User: The target is an AMP-binding enzyme C-terminal domain-containing protein from Hydrogenedentes bacterium.

Target sequence: MSYKVIEETLLKHPDVVEVCAIAVPKPSKEREAKAFVVLREGRKATAEELKEFLCSQVNGLSEKVEVQVIDELPKSSTGAVLRRELVKLC

Starting antibody Fv, with each chain numbered sequentially: VH: EVHLVESGGGLVQPGRSLRLSCAASGFTFSKYYMHWVRQAPGKGLEWVSDIHTDGGYVGYADSVKGRFTVSRDNAKNSLYLQMNSLRGEDTAIYYCAKDISDEDKYLYPGMEVWGQGTTVTVSS VL: DIQMTQSPILLSASVGDRVTITCRASQSVKIFLNWYQQRTNGSPRLLIYAASNLQSGVPSRFSGSGSGTDFTLTINSLQPDDEADYYCQQTYSKGKWTFGAGTRLEIK

A model of the two together, with the target as the first chain:
């Protein structure tokens, strides 16, 4: 699973400003990764639309990737995304 | 092989300060969360503190918040615990522990490797 | 805070027995529960992480199960070296991880 490809692909969507993709704690055939997406102010893309966008850009990958829209990514004082807090939302 | 060695424990009077160190080797220290856990004589385990890989996020148990400060120096592969305003109830063996979680692979919290501990005794 | 209640506090069993230790959280911790072993005069050792994943180097006779609030550690075919204290730990709450009070396992 290429988390960088997931992130870079979703960042191409015009509504998306930040993405962080992580491995899920209990992976299955249908659920190996989760992408957390922050939208531009006032944008309304849904998780469903973003998953469809990912599917259109990368063949076969989107079936195993869950997408969640969130207001903000949790970050350290240095600006690093706190991935351990994101895993709790899986 | 992964190794953690705590030091700096000793006998101190209430109200005084002590600084614990943990020297790490055998893994890329800067990729992992680190923990302090303590165990009072004859008692169970009590989580004390954790620290993010770059030191930009820390957590504390309520019992030590405001008195203890966790820090790390990734260049020296070292974890520290500054303990101020020590009390009798701080008497314990203090363990340093490496989290399972690294930045990319394993995001499950858990204390994968533990040191041997260093003993702190706070007594008049 | 999330309270972790272990039972039994003391368990006595014979070599070869199957034993279970339970851990109950005061609210859901999903799968964020670990099990540790501590032998007399030893440092703690991780056995199980994320409720059911066996840590590398831990014998397969150890297993964990559960999610939400109710969790079980099972030891099949108890061995003499399994005499120890056992602790569960939730790792779900931000910055306030809690251990259970422990279960002492004695070998008859």
């Amino acid at each position: 699973m290429s988390y960088k490809v997931i992130e870079e692909t979703l960042l191409k969507h015009p509504d998306v400003v930040e993405v962080c993709a992580i491995a899920v704690p209990k992976p299955s055939k249908e659920r190996e990764a989760k992408a957390f997406v922050v939208l531009r102010e006032g944008r309304k893309a849904t998780a469903e639309e973003l998953k469809e966008f990912l599917c259109s850009q990368v063949n076969g990958l989107s079936e195993k990737v869950e997408v969640q829209v969130i207001d903000e990514l949790p970050k350290s004082s240095t600006g690093a995304v706190l991935r351990r807090e994101l895993v709790k939302l899986c | 092989e992964v190794h953690l060695v705590e030091s700096g424990g000793g006998l101190v009077q209430p109200g005084r300060s002590l600084r614990l160190s943990c020297a790490a080797s055998g893994f890329t220290f800067s990729k992992y969360y680190m923990h302090w856990v303590r165990q009072a004589p004859g008692k169970g385990l009590e989580w004390v503190s954790d620290i993010h890989t770059d030191g930009g996020y820390v957590g504390y148990a309520d019992s030590v918040k405001g008195r203890f400060t966790v820090s790390r120096d990734n260049a020296k592969n070292s974890l520290y615990l500054q303990m101020n305003s020590l009390r009798g109830e701080d008497t314990a063996i203090y363990y340093c522990a490496k989290d399972i979680s690294d930045e990319d692979k394993y995001l499950y919290p858990g204390m994968e490797v533990w040191g041997q501990g260093t003993t702190v005794t706070v007594s008049s | 805070d999330i309270q972790m209640t272990q039972s039994p506090i003391l368990l006595s069993a014979s070599v070869g027995d199957r034993v279970t230790i339970t851990c109950r959280a005061s609210q859901s911790v999903k799968i964020f529960l670990n099990w540790y072993q501590q032998r007399t005069n030893g440092s703690p050792r991780l056995l199980i992480y994320a409720a059911s994943n066996l840590q590398s180097g831990v014998p397969s006779r150890f297993s964990g199960s559960g999610s939400g609030t109710d969790f079980t550690l099972t030891i099949n075919s108890l061995q003499p070296d399994d005499e120890a204290d056992y602790y569960c730990q939730q790792t779900y709450s931000k910055g306030k991880w809690t251990f259970g009070a422990g279960t002492r396992l004695e070998i008859k």

Reply: Every structure and change in binding described here is a prediction, not a measurement.

User: What happens with VH S101R and Y108W in CDR-H3, plus VL Y92H in CDR-L3?

Reply: This candidate ranks worse, so the start remains the running best. Neither has a reliable placement on the target, so contacts cannot explain the drop.

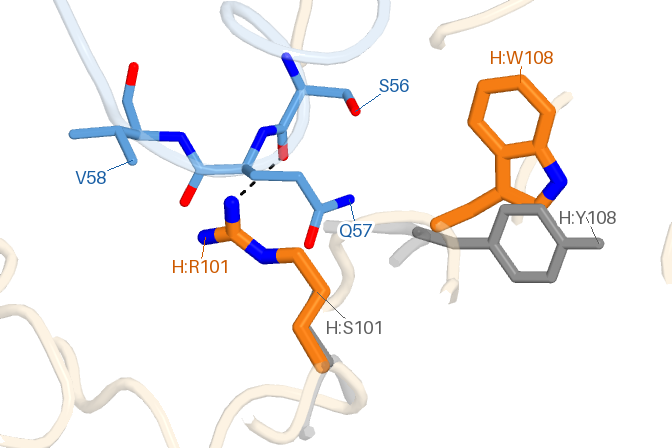
VH S101R and Y108W near target S56, Q57 and V58, with the old binder overlaid on the new pose (old side chains gray, new orange, target blue). In every panel, a dashed line is a polar contact in that particular model; the text goes by what most predictions agree on, which may be fewer bonds.

User: And VL F32R, in CDR-L1?

Reply: Computed binding goes down. An aromatic ring gives way to a positive charge, but both poses are uncertain, leaving the cause open.

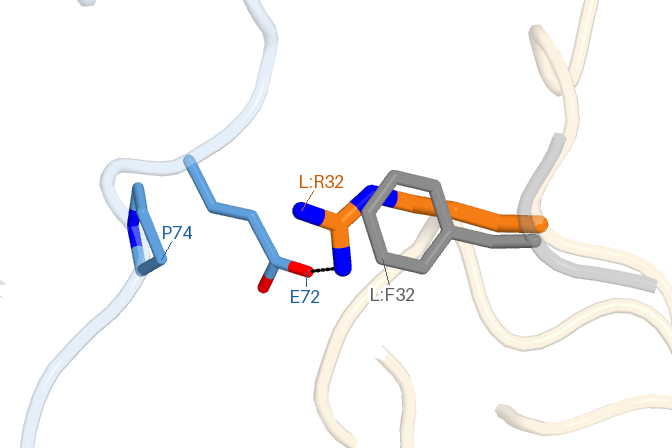
VL F32R near target E72 and P74, with the old binder overlaid on the new pose.

User: What about VL K30N in CDR-L1 with VL W97F in CDR-L3?

Reply: The predicted effect is positive, and this becomes the running best. A credible pose now emerges, in which the smaller ring of VL F97 grazes target R84 and VL N30 makes no lasting contact. Shedding a positive charge may suit this basic surface, though neither edit is tested alone.

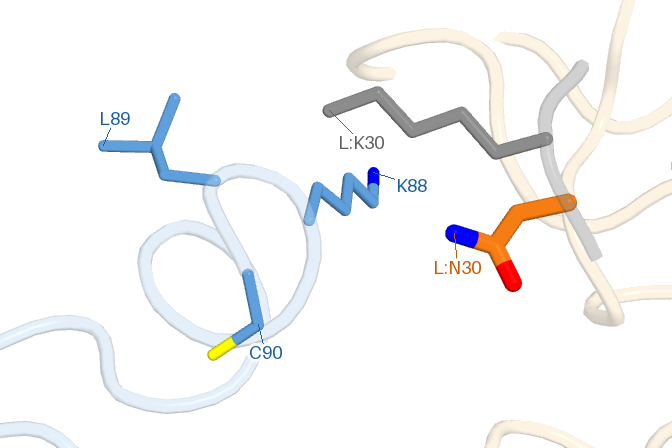
VL K30N with target K88, L89 and C90.

User: How does VH G56R in CDR-H2 fare?

Reply: It ranks far worse. The glycine's backbone hydrogen-bonds to target S77, whereas the arginine version has no dependable pose. Such a close approach probably needs glycine's small size or flexibility.

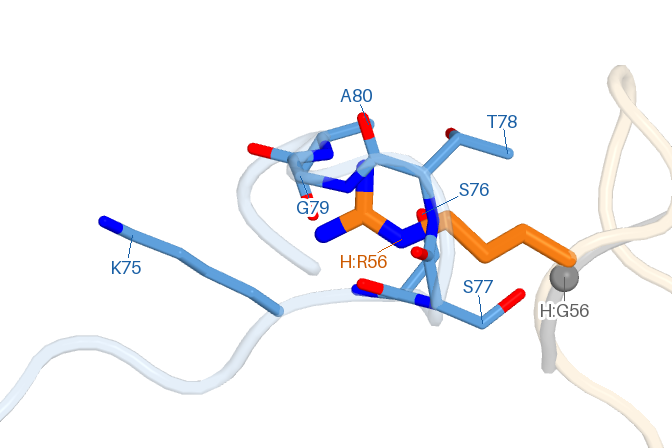
VH G56R overlaid on the earlier pose, beside target K75 through A80.

User: What does VH D104E in CDR-H3 do?

Reply: Computed binding goes up, and the edit is kept. Glutamate carries the same charge farther out, but neither residue touches the target consistently here, so contacts leave the gain unexplained.

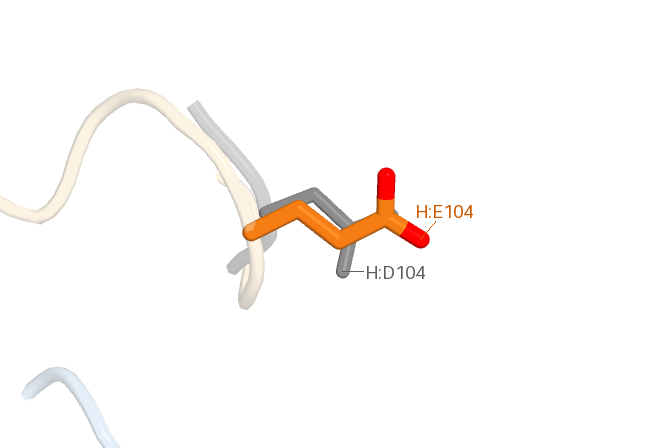
VH D104E, with no target residue near enough to draw.

User: And VL K94P in CDR-L3?

Reply: The predicted effect is strongly negative. The lysine only brushes target E85 and K88, yet with proline the pose becomes uncertain. Proline's constrained backbone may distort the loop.

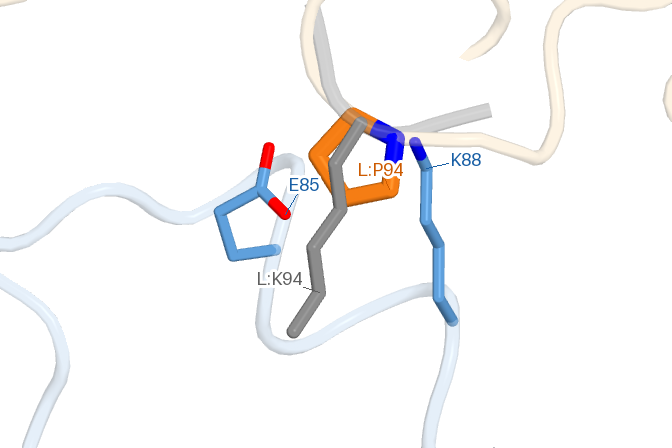
VL K94P with target E85 and K88.

User: What about VH E103W and P109R, both in CDR-H3?

Reply: Computed binding falls sharply. In the running best, VH E103 rests against target L82 and R83 and hydrogen-bonds to the backbone of R83 and R84, while VH P109 lies against R84. The candidate cannot be placed reliably. Extra bulk and a positive charge beside these arginines are both plausible causes.

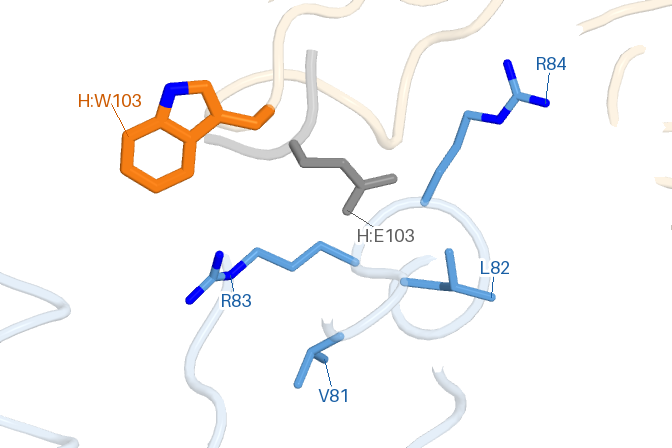
VH E103W overlaid on the earlier pose, beside target V81 through R84.

User: How about VH Y108V with VL Y92F?

Reply: The ranking is essentially unchanged, and neither edit is adopted. Valine only skims target P25, where the tyrosine packs. VL F92 still leans on target K88 but lacks the backbone hydrogen bond. These thinner contacts seem tolerable here.

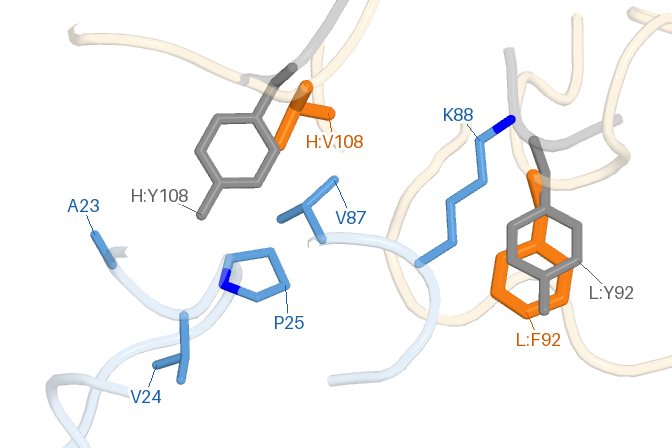
VH Y108V and VL Y92F with target P25, V87 and K88.

User: And VH S101P with E103D?

Reply: The predicted effect is neutral, so the running best stands. VH P101 grazes target R84 as serine does, while the shorter VH D103 loses glutamate's hydrogen bonds and just reaches target R83. New contacts may compensate: the VH I100 backbone bonds to target R84, and VH E104 meets target Y3 and pairs backbones with A23.

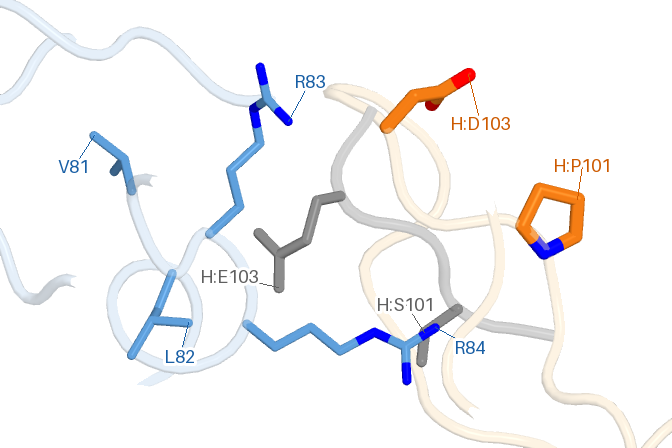
VH E103D and S101P with target V81 through R84.

User: What comes of VL Y92T, S93F and F97M in CDR-L3?

Reply: Together they rank far worse. Beforehand, VL Y92 packs and hydrogen-bonds with target K88, while VL S93 and F97 lightly touch target K88 and R84, respectively. Afterward no trustworthy pose remains. Rearranging the aromatic rings may reshape the loop, but no single edit can be blamed.

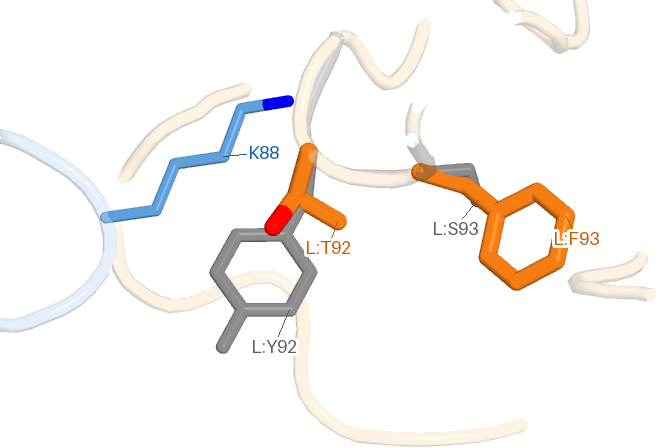
VL S93F and Y92T overlaid on the earlier pose, beside target K88.

User: What about VH D99N and S101L in CDR-H3, with VL F32K?

Reply: Computed binding goes down steeply, and the pose is no longer clear. The edits remove the charge behind VH D99's salt bridge to target R84, enlarge VH S101 beside that arginine, and replace the ring covering target V87 with lysine. Any could matter, and the net positive shift probably suits this site poorly.

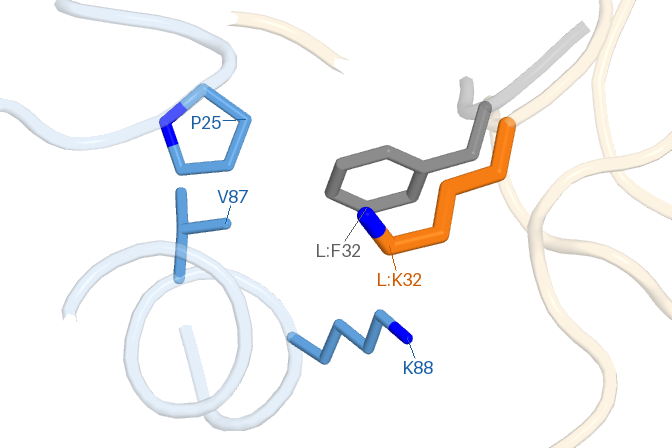
VL F32K overlaid on the earlier pose, beside target P25, V87 and K88.

User: And VH E103T alone?

Reply: It ranks worse. Threonine keeps only a glancing contact with target R83, apparently too short to reproduce glutamate's packing against L82 and its hydrogen bonds to the target backbone.

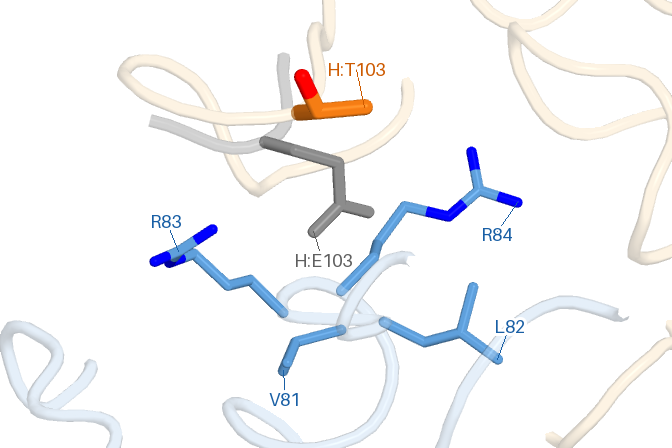
VH E103T with target V81 through R84.

User: How do VH Y33N in CDR-H1 and Y57I in CDR-H2 fare?

Reply: Their predicted effect is heavily negative. VH Y33 lies against target R84, and VH Y57 against target L82 and E85. Without both rings the placement is uncertain, suggesting that at least one broad aromatic surface matters.

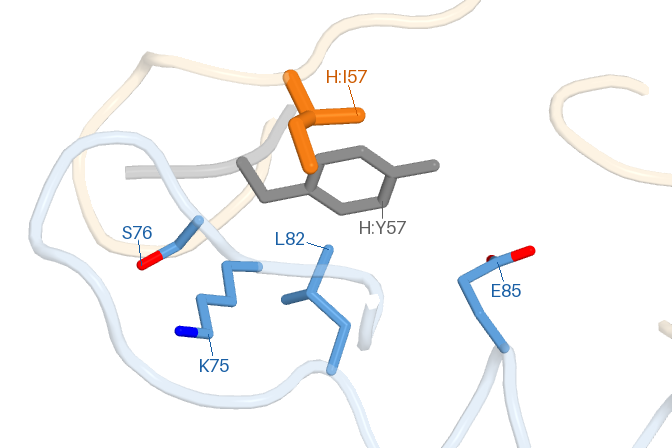
VH Y57I with target K75, S76, L82 and E85.

User: What about VH S101P, D102E and K105E, all in CDR-H3?

Reply: This candidate ranks better, and all three edits carry forward. VH D102 and K105 have no stable contacts, whereas VH E102 brushes target R83 and R84 and VH E105 settles against target Y3. VH P101 still grazes R84, and the VH I100 backbone bonds to that arginine, as in the earlier candidate containing S101P. Proline may shape the loop while the added negative charge complements the site, but their shares are not separated.

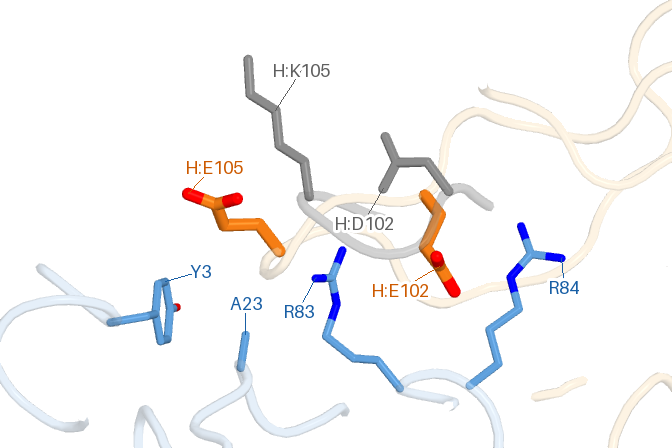
VH K105E and D102E with target Y3, A23, R83 and R84.

User: And VL F32Y with Y92V?

Reply: There is a large drop in computed binding. VL F32 sits snugly against target P25 and V87, which tyrosine hardly touches, and valine gives up VL Y92's hold on target K88. Farther away, VH Y57 loses its packing with target S76, and VH E105 with target Y3, so the whole binder may shift.

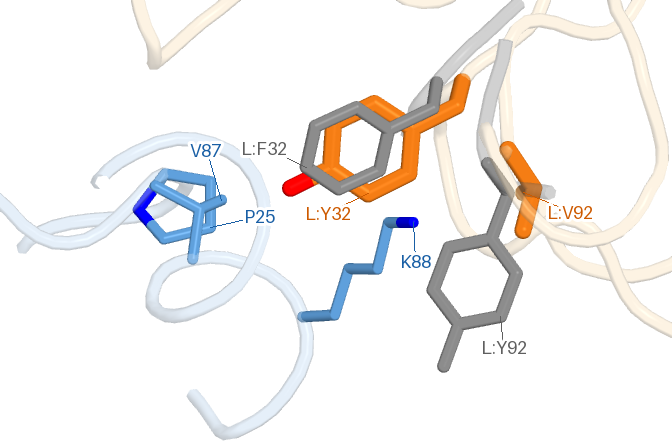
VL F32Y and Y92V with target P25, V87 and K88.

User: What happens when VH E103T is paired with VL Y92F?

Reply: The predicted effect is positive, making this the running best. VL F92 retains both the packing and the backbone hydrogen bond with target K88, so the hydroxyl looks dispensable. VH E103 by now only skims target R83, and threonine makes no lasting contact. Having less to lose may explain why a previously harmful edit is acceptable, though it does not explain the gain.

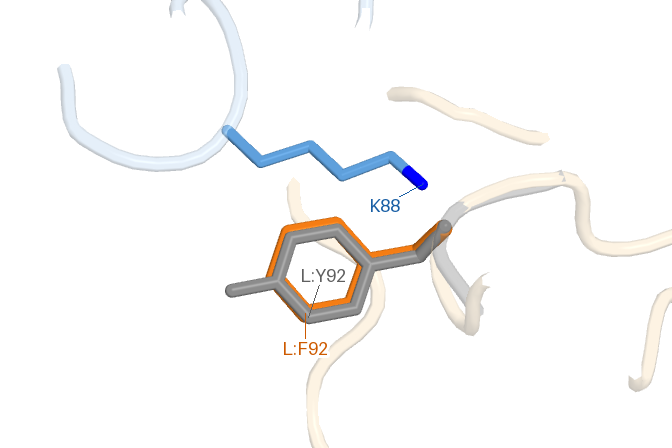
VL Y92F with target K88.

User: How about VH D54E in CDR-H2 with VH E102D?

Reply: The pair ranks worse and is dropped. VH D54 hydrogen-bonds to target S76 and T78 and nestles against T78, while glutamate keeps only the T78 bond. Shortening VH E102 trades what is now a salt bridge to target R84 for packing against R83 and backbone-mediated bonds with both arginines.

Elsewhere, VH I100 loses its bond to R84. VH D50 gains a salt bridge there, and VH E105 and Y108 gain hydrogen bonds to target Y3 and P25, respectively, but these apparently fail to compensate.

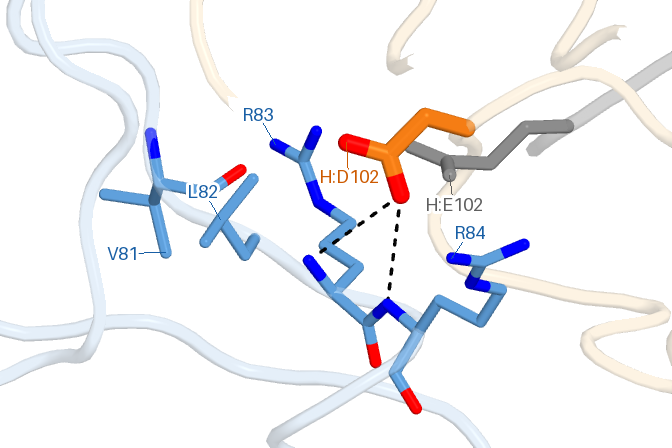
VH E102D with target V81 through R84.

User: And VH Y106Q in CDR-H3?

Reply: Computed binding goes up, and the edit stays. A flexible polar side chain replaces an aromatic one, but neither steadily engages the target, so the contacts offer no reason.

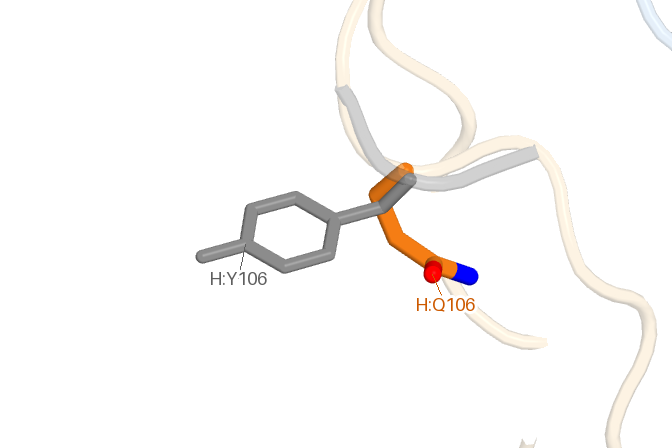
VH Y106Q, with no target residue near enough to draw.

User: Which design is best overall?

Reply: It carries VH S101P, D102E, E103T, D104E, K105E and Y106Q with VL K30N, Y92F and W97F. It ranks far better than the start, and its interface is confidently predicted.

Final sequence: VH: EVHLVESGGGLVQPGRSLRLSCAASGFTFSKYYMHWVRQAPGKGLEWVSDIHTDGGYVGYADSVKGRFTVSRDNAKNSLYLQMNSLRGEDTAIYYCAKDIPETEEQLYPGMEVWGQGTTVTVSS VL: DIQMTQSPILLSASVGDRVTITCRASQSVNIFLNWYQQRTNGSPRLLIYAASNLQSGVPSRFSGSGSGTDFTLTINSLQPDDEADYYCQQTFSKGKFTFGAGTRLEIK

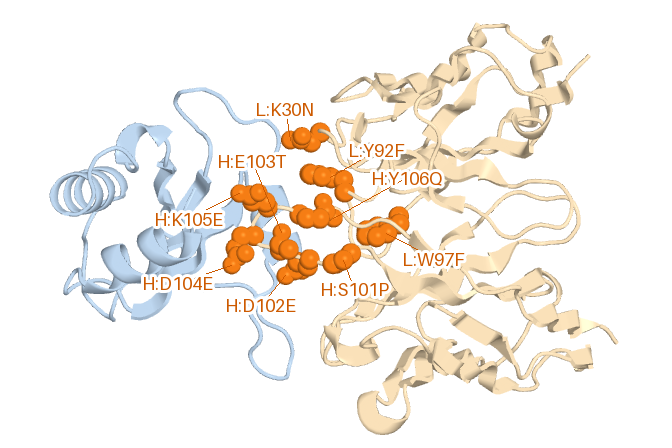
The whole final complex, with the target pale blue, the binder pale orange and side chains that differ from the start as orange spheres.

User: What does this target want from a binder?

Reply: The predictions favor an acidic CDR-H3 around target R83 and R84, with salt bridges from VH D99, E102 and E104, and with VH E105 hydrogen-bonding to target Y3. Against the target's S76 to T78 loop, they favor a short acid at VH 54 and glycine at VH 56.

Aromatic and nonpolar side chains supply the packing: VH Y33 and P109 on target R84, VH H52 and Y57 on target L82, VH L107 and VL F32 on target V87, and phenylalanine or tyrosine at VL 92 on target K88.

They disfavor adding positive charge, crowding VH 56, placing proline at VL 94, and stripping the rings from VH 33 and 57 or VL 32 and 92, although much of that evidence comes from combined edits. VH 103 appears to need glutamate's reach only while it hydrogen-bonds to the target backbone, so it is worth revisiting when its neighbors change.